Side-chain substitutions in an antibody Fv directed at Sgf29

The target was the C-terminal domain of the SAGA complex subunit Sgf29 from Schizosaccharomyces pombe: NTVTFTPGMSVAFKLPYTRHNEGGDWIQCIIIKVTGEGAKQRFEVQDPEPDDDGNAGQIYKTTANHLIQIPAKGTPLPPISPKTNVLARYPETTTFYRAEVIRTLPDGSCKLRFEGEEEVGKETVVERHLVLEYNG

The starting binder was an antibody Fv: VH: QVQLVQSGAEVKKPGSSVKVSCKASGYTFTTSAISWVRQAPGQGLEWMGRINPSSGNTNYAQKFQGRVTITADKSTSTAYMELSSLRSEDTAVYYCARGLGGYYHSLVLAYWGQGTTVTVSS VL: QSVLTQPPSASGTPGQRVTISCSGSSSNIGYYGVNWYQQLPGTAPKLLIYDNNKRRRGVPDRFSGSKSGTSASLAISGLQSEDEADYYCAALDDSDYTVVFGGGIKLTVL

In silico complex, binder last:
């Protein structure tokens, strides 16, 4: 089934940036507006975290190819094979980073090795719905 | 309580490089991007680029591509801006700044360092 | 040649209202809106207004902002001598997500 992006949906949003940053950051956002239809659809996504003054977070305008749905917690999801490259939300952040799946744990969560981790060999457990398969 | 404290003034010759530091405190360093902005004497503000300290990803203004390198050291909560192949027109005050937000990505520059004067003269 | 256009100077007298303008394009102000910075001589810029009309914490309510299409305004009511400063508008560019500034406007309080 093709994902239909609708307002209220949580997404990983690929920040627009210069050519130098093409492998860059994916941040968690919420879709707040959809305009247009089909291939002409445009989206406004918003950082769900308030700013330091307590106001609504940054709004970005984008297209579907910069979005990956973040499944709701509790959504039944297939396990991901070991050695699969994924995007996963780093603990206590709202940013998704590249990682390699080591294994699926009995509770369905994923044990991952994040790219660029300073601690050599560090393995990190992430809930399954926060581990996204993507076509890089 | 957020503070950005920059290294001291520098005098450089044309053709050399300068590296300015920006030590952050009062927040979790990896949660917000650091931007660098310069201001030549009597001139306006000019955004140079930014770094996401968590990932190391950078984005540079086109004018500075190829000459600027922005880095971050998570262990010391310090960002650096290095500008190479210096010319007299690079004489300016260089500021680091952090966005308004507890997470990455705000380019609404709410917290500023005190500025570092770099003078390029022969 | 700043990407955003501001007049080079403005003036007013204490107690009056002054409006400072900024003009951009659909790829910056028209797309993401405008932020405003105040810079007193010898100091770093200070954020005043962001997202067109949101006032930064601690900024007096006599500062207000607005946007119409690709143009933006900063209004200062009840002008005071300490408001004498340079004022910059800024915006994000939608093509590469960089920050662009206006050339700045020197406000003199007479």
């Amino acid at each position: 089934n093709t994902v239909t992006f609708t307002p209220g949906m949580s997404v990983a949003f690929k920040l627009p940036y210069t050519r130098h940053n093409e492998g860059g950051d994916w941040i968690q956002c919420i879709i707040i507006k959809v305009t247009g239809e089909g291939a002409k659809q445009r989206f406004e996504v918003q950082d769900p975290e308030p700013d330091d003054d307590g106001n609504a977070g940054q709004i970005y305008k984008t297209t579907a190819n910069h979005l990956i749905q973040i499944p709701a917690k509790g959504t039944p999801l297939p396990p991901i094979s070991p050695k699969t490259n994924v995007l996963a939300r780093y603990p206590e952040t709202t940013t998704f980073y590249r990682a390699e799946v080591i294994r699926t744990l009995p509770d369905g969560s994923c044990k991952l090795r994040f790219e660029g981790e300073e601690e050599v060999g560090k393995e990190t457990v992430v809930e399954r719905h926060l581990v996204l398969e993507y076509n890089g | 309580q957020v503070q950005l404290v920059q290294s001291g003034a520098e005098v450089k010759k044309p053709g050399s490089s300068v590296k300015v530091s920006c030590k952050a405190s009062g927040y979790t360093f990896t949660t917000s991007a650091i931007s660098w902005v310069r201001q030549a004497p009597g001139q306006g503000l000019e955004w140079m680029g930014r770094i996401n300290p968590s990932s190391g990803n950078t984005n540079y203004a086109q004018k500075f591509q190829g000459r600027v390198t922005i880095t971050a050291d998570k262990s010391t909560s310090t960002a650096y801006m290095e500008l190479s192949s210096l010319r007299s027109e690079d004489t300016a005050v260089y500021y680091c700044a952090r966005g308004l937000g507890g997470y990455y990505h705000s380019l609404v520059l709410a917290y500023w360092g005190q500025g570092t004067t770099v003078t390029v003269s022969s | 040649q700043s990407v955003l256009t501001q007049p080079p100077s403005a003036s007013g007298t204490p107690g009056q209202r002054v409006t400072i303008s900024c003009s951009g394009s659909s790829s910056n102000i028209g797309y993401y809106g405008v932020n405003w910075y105040q810079q007193l001589p010898g100091t770093a810029p200070k954020l005043l207004i962001y997202d067109n009309n949101k006032r930064r914490r601690g900024v007096p309510d006599r500062f207000s902002g607005s946007k119409s299409g690709t143009s933006a305004s900063l209004a200062i009511s009840g002008l005071q001598s300490e408001d004498e400063a340079d004022y910059y508008c800024a915006a994000l560019d939608d093509s590469d997500y960089t920050v662009v500034f206006g050339g700045g406007i020197k406000l003199t309080v007479l």

Numbering is sequential along each chain. Binder residues are marked VH or VL, and all others belong to the target. Every structure and binding effect described here was computed, and none was measured.

The site included an acidic loop, Asp47 to Asp53, a largely nonpolar patch around Phe13, Ile27 and Tyr60, and flanking segments from Pro16 to Asp25 and Tyr90 to Tyr97. Each variant was built on the best design so far, called the template, and compared with it.

The first variant was VH Asn59→Met/Leu100→His. The asparagine had hydrogen-bonded to Thr18, and the leucine had rested against Asp51, Asp52 and Asp53. This variant ranked lower and gave no reliable pose. Either the loss of a polar partner for Thr18 or a poorer fit at the acidic loop could have been responsible.

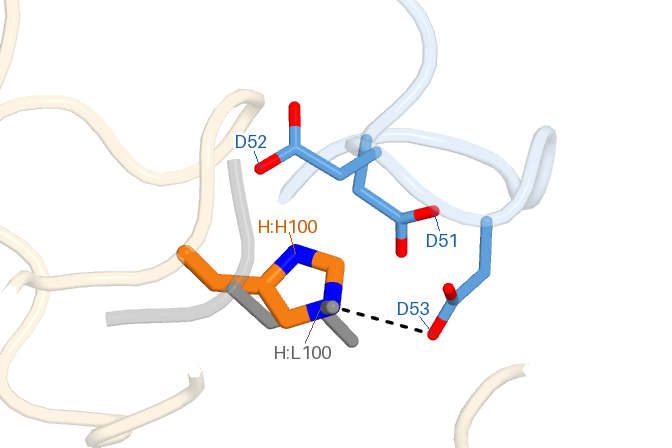
VH Leu100→His near Asp51, Asp52 and Asp53, with the old side chain gray, the new one orange and target residues blue. The close-ups each come from a single predicted structure, whose polar contacts are dashed; a bond that most other predictions lack is treated as absent in the text.

VH Gly102→Glu/VL Tyr32→Gln replaced a glycine that grazed Pro50 and Asp52 and a tyrosine that lay against Tyr60. Predicted affinity was far lower, and the binding geometry was uncertain. A new carboxylate beside the acidic loop may have been repelled, although the substitutions were not tested separately.

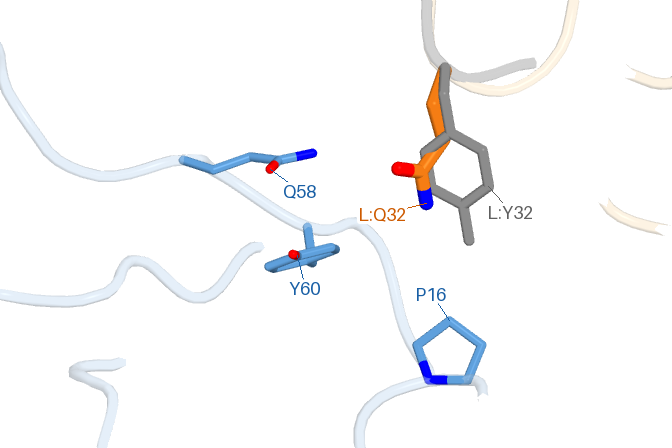
VL Tyr32→Gln with Pro16, Gln58 and Tyr60, the earlier binder superposed on the variant's pose.

VL Tyr31→Asp removed a ring that touched Lys61. The variant underperformed in silico, even though the aspartate formed a salt bridge with that lysine. An exposed ion pair often gains little over hydration, and this one probably could not offset the missing ring and the packing lost elsewhere at Asp25 and Tyr60.

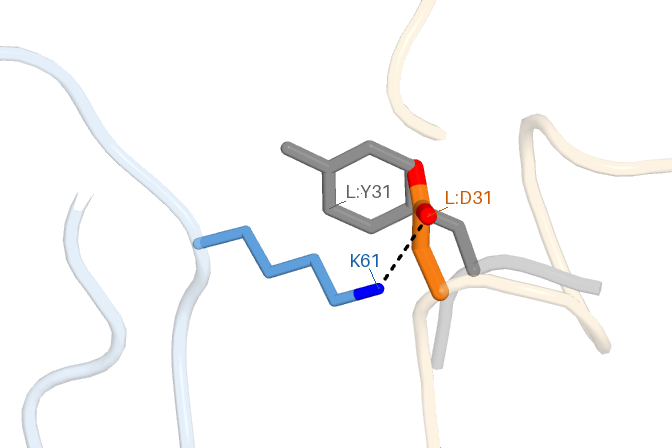
VL Tyr31→Asp beside Lys61.

VH Arg98→Asn changed the salt-bridge partner of Asp52. It ranked far worse, and the Fv could not be placed with confidence. Asparagine is shorter and uncharged, so the acidic loop appeared to need the reach or charge of arginine here.

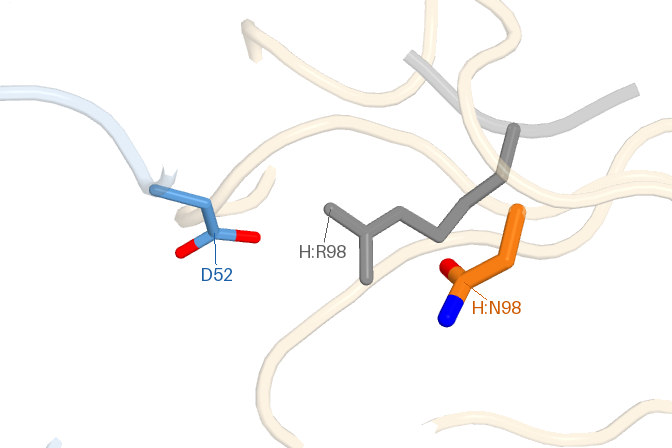
VH Arg98→Asn with Asp52.

In VH Ser32→Tyr/VH Tyr103→Ile/VL Tyr32→Leu, the serine had lacked a steady contact, VH Tyr103 had touched Glu49, Thr93 and Thr94, and VL Tyr32 had met Tyr60. The ranking hardly moved. The new tyrosine only brushed Asp52, the isoleucine lay against Gln28, Asp47, Pro48 and Thr94, and the leucine still met Tyr60. Gains and losses across the interface may have cancelled.

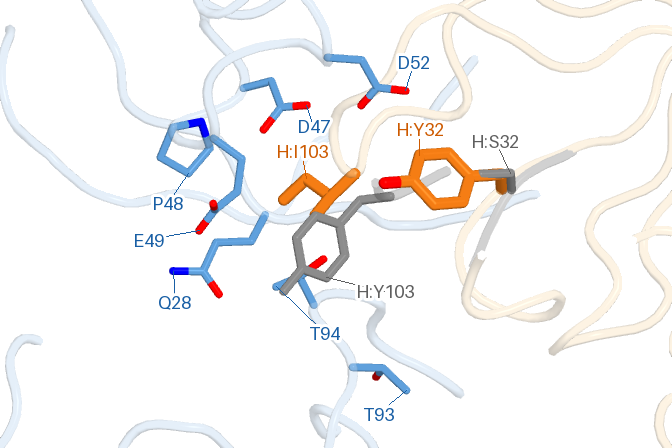
VH Tyr103→Ile/Ser32→Tyr with Gln28, Asp47, Pro48, Asp52 and Thr94.

Next came VH Ser55→Asn/VH Leu100→Ile/VL Tyr31→Phe. The serine had contacted Asp25 and target Tyr97, the leucine the acidic loop, and the tyrosine Lys61. Predicted affinity was about the same. The pose shifted and the isoleucine made a backbone hydrogen bond with Asp52, but these conservative replacements kept most of their partners, which probably explained the result.

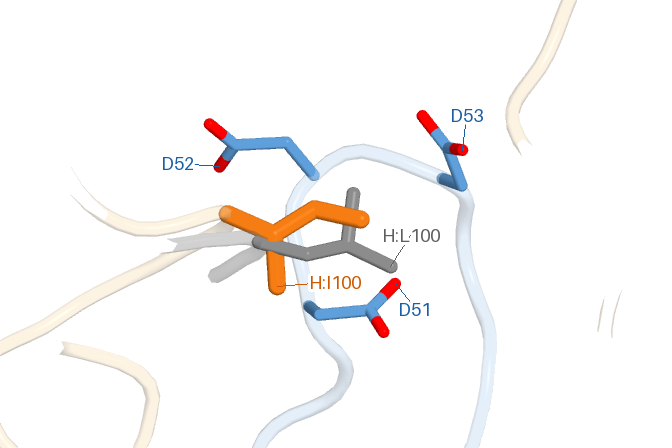
VH Leu100→Ile beside Asp51, Asp52 and Asp53.

VH Ser55→Asn/VL Arg56→Leu again replaced the serine bonded to Asp25, this time along with an arginine salt-bridged to Asp53. The result was a far poorer predicted binder with no dependable pose. Because the asparagine had been tolerated in the preceding combination, the lost positive charge was the likelier cause.

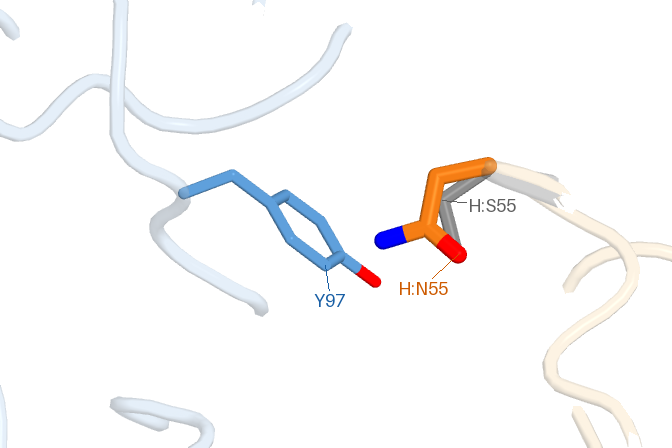
VH Ser55→Asn with target Tyr97, the earlier binder superposed on the variant's pose.

VL Tyr32→Asp/Tyr97→Ile removed rings that both touched Tyr60; VL Tyr97 had also hydrogen-bonded to it and contacted Leu15 and Pro16. This variant ranked far lower, and its placement was uncertain. Stripping aromatic cover from Tyr60 while bringing an acid toward an acidic site may have been too costly.

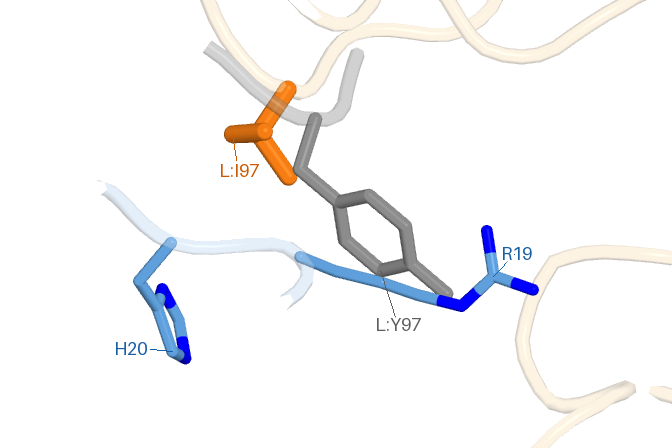
VL Tyr97→Ile with Arg19 and His20, the earlier binder superposed on the variant's pose.

VH Tyr104→Leu replaced a residue that leaned on Thr95 and hydrogen-bonded to target Tyr97. The variant ranked higher and became the template. In a shifted pose, the leucine settled among Phe13, Ile27, Asp47 and Tyr60, with its backbone hydrogen-bonded to Tyr60. Neighboring VH His105 left Ile27 for Asp51 and the backbone of Glu49. The gain probably came from burying a compact aliphatic side chain in the nonpolar patch, with the histidine turned toward polar partners.

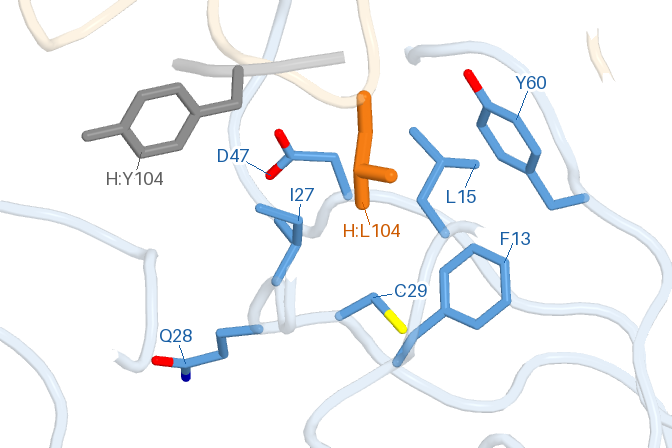
VH Tyr104→Leu with Phe13, Ile27, Asp47 and Tyr60, the earlier binder superposed on the variant's pose.

VH Ala33→Ser altered a position with no persistent target contact. It ranked level with the template. The serine found no partner either, so the added hydroxyl presumably had little to contribute.

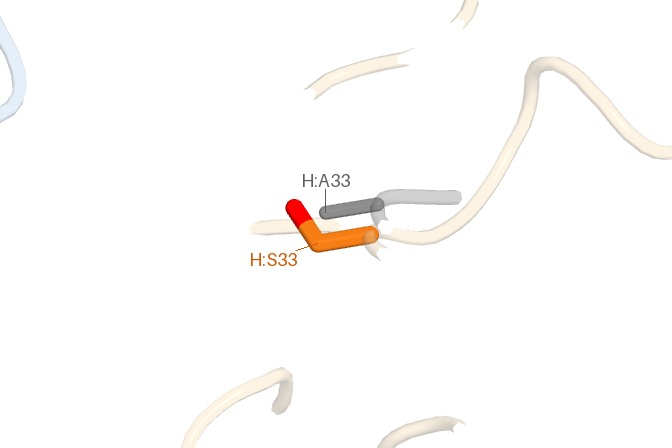
VH Ala33→Ser, with no target residue near enough to be drawn.

In VH Ser54→Leu/His105→Arg, the serine had hydrogen-bonded to target Tyr97, and the histidine to Asp47 and the Glu49 backbone. Predicted affinity was essentially unchanged, and the template was kept. The leucine reached Tyr90, Thr93 and Thr95, while the arginine paired with Asp51 and hydrogen-bonded to Gln58 and the Ala56 backbone. The substitutions could have been individually neutral or opposed in effect.

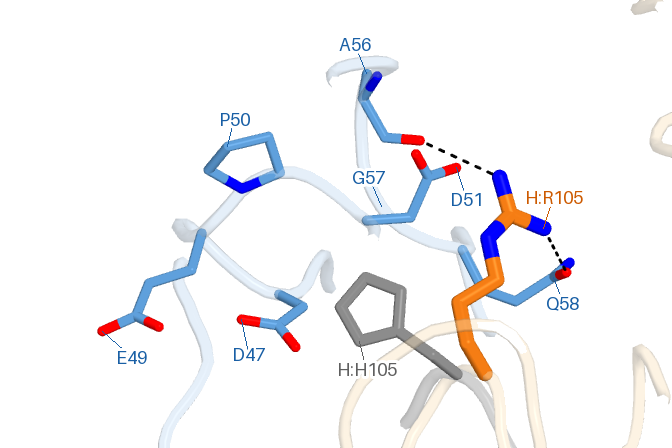
VH His105→Arg with Asp47, Glu49, Asp51, Ala56 and Gln58.

VH Ser54→Leu/VH Leu100→Ile/VL Tyr32→Leu replaced residues touching, respectively, target Tyr97, Asp51 and Asp52, and Gln58 and Tyr60. This combination outperformed the template in silico and took its place. VH Leu54 again lay against Tyr90, Thr93 and Thr95, VH Ile100 kept the backbone hydrogen bond to Asp52, and VL Leu32 touched Tyr60 while its backbone bonded to Gln58. Broader packing at VH 54 was a plausible source of the gain, but each substitution had also appeared in a neutral combination, and none was isolated.

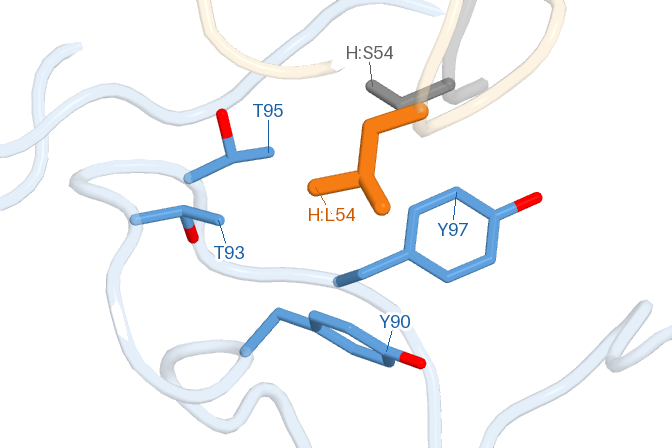
VH Ser54→Leu with Tyr90, Thr93, Thr95 and target Tyr97.

VH Tyr103→Trp/VL Lys54→Val/VL Arg57→His changed a tyrosine now resting on Ile27, a lysine contacting Asn55 and the Ala56 backbone, and an arginine salt-bridged to Asp53. The variant ranked worse. Tryptophan kept Ile27 and added a hydrogen bond to Thr95, but valine lost the bond to Ala56, and histidine held Asp53 without a salt bridge. Reduced positive charge may have mattered, as may the withdrawal of VH Leu54 from Thr93 and Thr95.

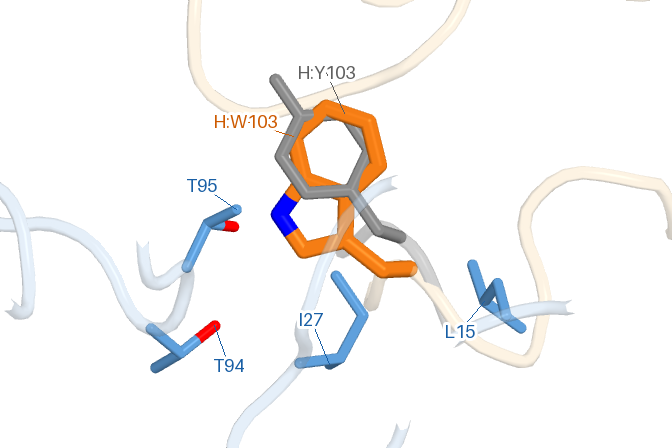
VH Tyr103→Trp with Leu15, Ile27, Thr94 and Thr95.

VH His105→Arg was then made alone. The histidine had hydrogen-bonded to Asp47 and the Glu49 backbone and fitted against Pro50 and Asp51. Predicted affinity was lower. Arginine gave up those hydrogen bonds for a salt bridge with Asp51 and contact with Gly57 and Gln58, and VH Leu54 again lost the threonines. A close fit within the loop seemed to count for more than added charge.

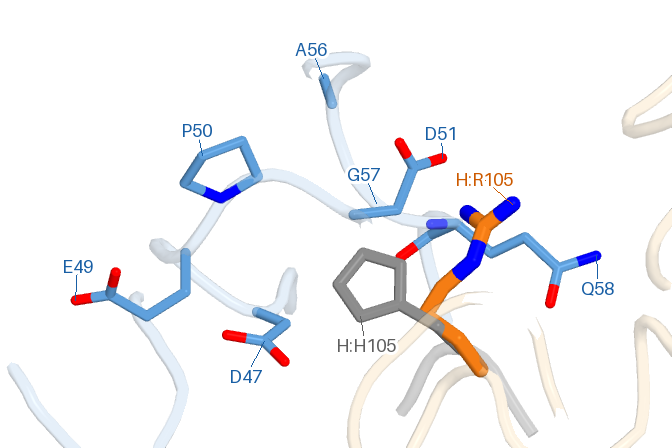
VH His105→Arg with Asp47, Glu49, Pro50, Asp51, Gly57 and Gln58.

VH Tyr103→Leu/His105→Arg replaced the same histidine together with the tyrosine on Ile27. This pair ranked about equal to the template and was not carried forward. The leucine touched Asp25 and Ile27, and the arginine now took up the histidine's partners, forming a salt bridge with Asp47 and a hydrogen bond to the Glu49 backbone. The smaller residue at VH 103 apparently offset the arginine's penalty, perhaps by letting it lie within the loop.

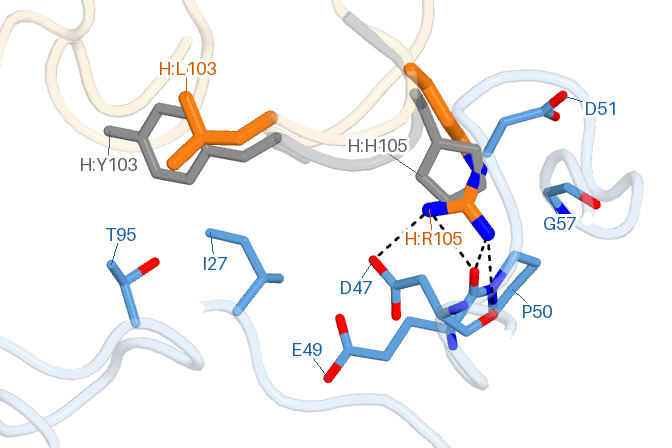
VH Tyr103→Leu/His105→Arg with Ile27, Asp47, Glu49, Pro50 and Asp51.

VH Asn59→Gln lengthened a side chain that, in this template, rested on Tyr17. The variant was an equivalent predicted binder. Glutamine added a hydrogen bond to the Tyr17 backbone, which may simply have replaced one to water.

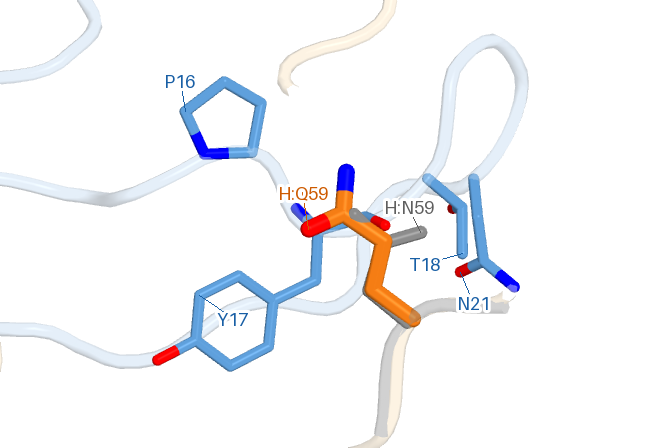
VH Asn59→Gln with Pro16, Tyr17, Thr18 and Asn21.

VH Asn59→Ser shortened the same neighbor of Tyr17. Again the ranking barely changed, and the asparagine was retained. Serine preserved the contact, suggesting that this position accepted polar side chains of different lengths.

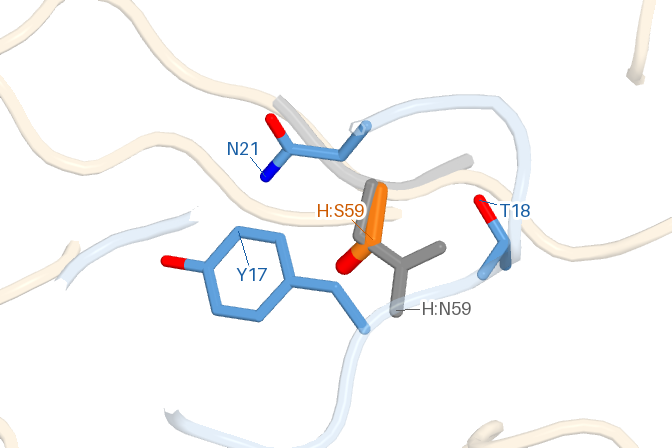
VH Asn59→Ser with Tyr17, Thr18 and Asn21.

VH Thr31→His/VL Asp51→Thr replaced residues in only marginal contact with Glu92 and Gln58, respectively. The variant ranked slightly higher and became the template. The histidine hydrogen-bonded to the Glu92 backbone and lay against Thr93, while the new threonine remained at the fringe of Gln58. The small gain could have come from the histidine's contacts, from removing a negative charge near an acidic surface, or from both.

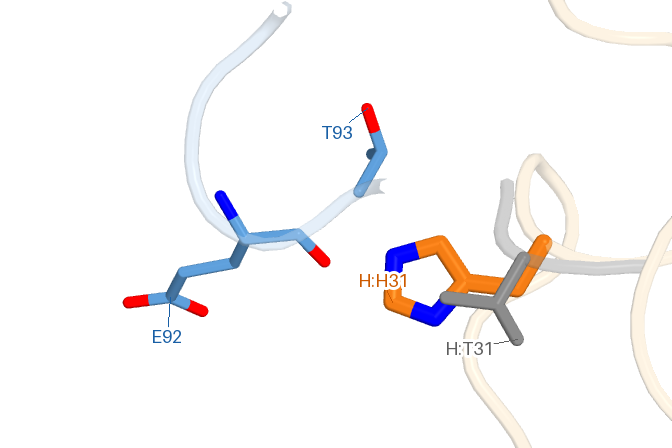
VH Thr31→His beside Glu92 and Thr93.

The best design overall thus carried VH Thr31→His/Ser54→Leu/Leu100→Ile/Tyr104→Leu and VL Tyr32→Leu/Asp51→Thr. It ranked far higher than the starting Fv, and its interface was predicted with confidence.

Its sequence was: VH: QVQLVQSGAEVKKPGSSVKVSCKASGYTFTHSAISWVRQAPGQGLEWMGRINPLSGNTNYAQKFQGRVTITADKSTSTAYMELSSLRSEDTAVYYCARGIGGYLHSLVLAYWGQGTTVTVSS VL: QSVLTQPPSASGTPGQRVTISCSGSSSNIGYLGVNWYQQLPGTAPKLLIYTNNKRRRGVPDRFSGSKSGTSASLAISGLQSEDEADYYCAALDDSDYTVVFGGGIKLTVL

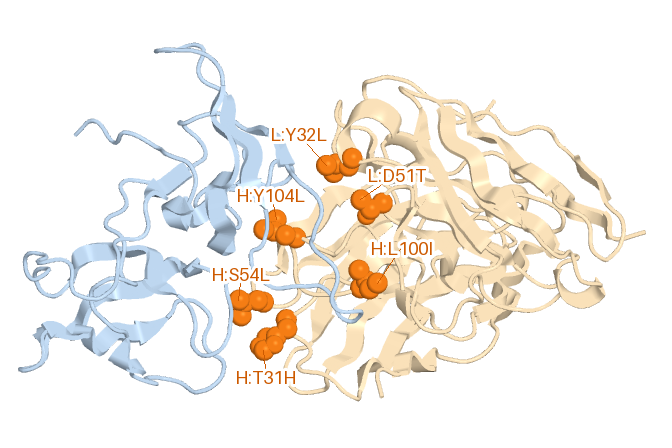
The final complex, with the target pale blue, the binder pale orange and side chains that differ from the start as orange spheres.

Taken together, the predictions favored a binder that filled the nonpolar patch and met the acidic loop with well-placed donors and positive charges. The clearest single preferences were leucine at VH 104, against Phe13, Ile27 and Tyr60, and arginine at VH 98, paired with Asp52. Histidine suited VH 105, where it bonded to Asp47 and the Glu49 backbone. Less directly, combined substitutions supported arginines at VL 56 and VL 57 beside Asp53, aliphatic residues at VH 54, VH 100 and VL 32, and possibly histidine at VH 31. An aromatic ring was preferred to aspartate at VL 31, whereas VH 59 tolerated several neutral polar residues.

The predictions argued against removing basic residues from around the acidic loop, adding acidic ones near the site, and stripping nonpolar contact from Tyr60. They also gave no reward for a new salt bridge obtained at the expense of existing packing or hydrogen bonds.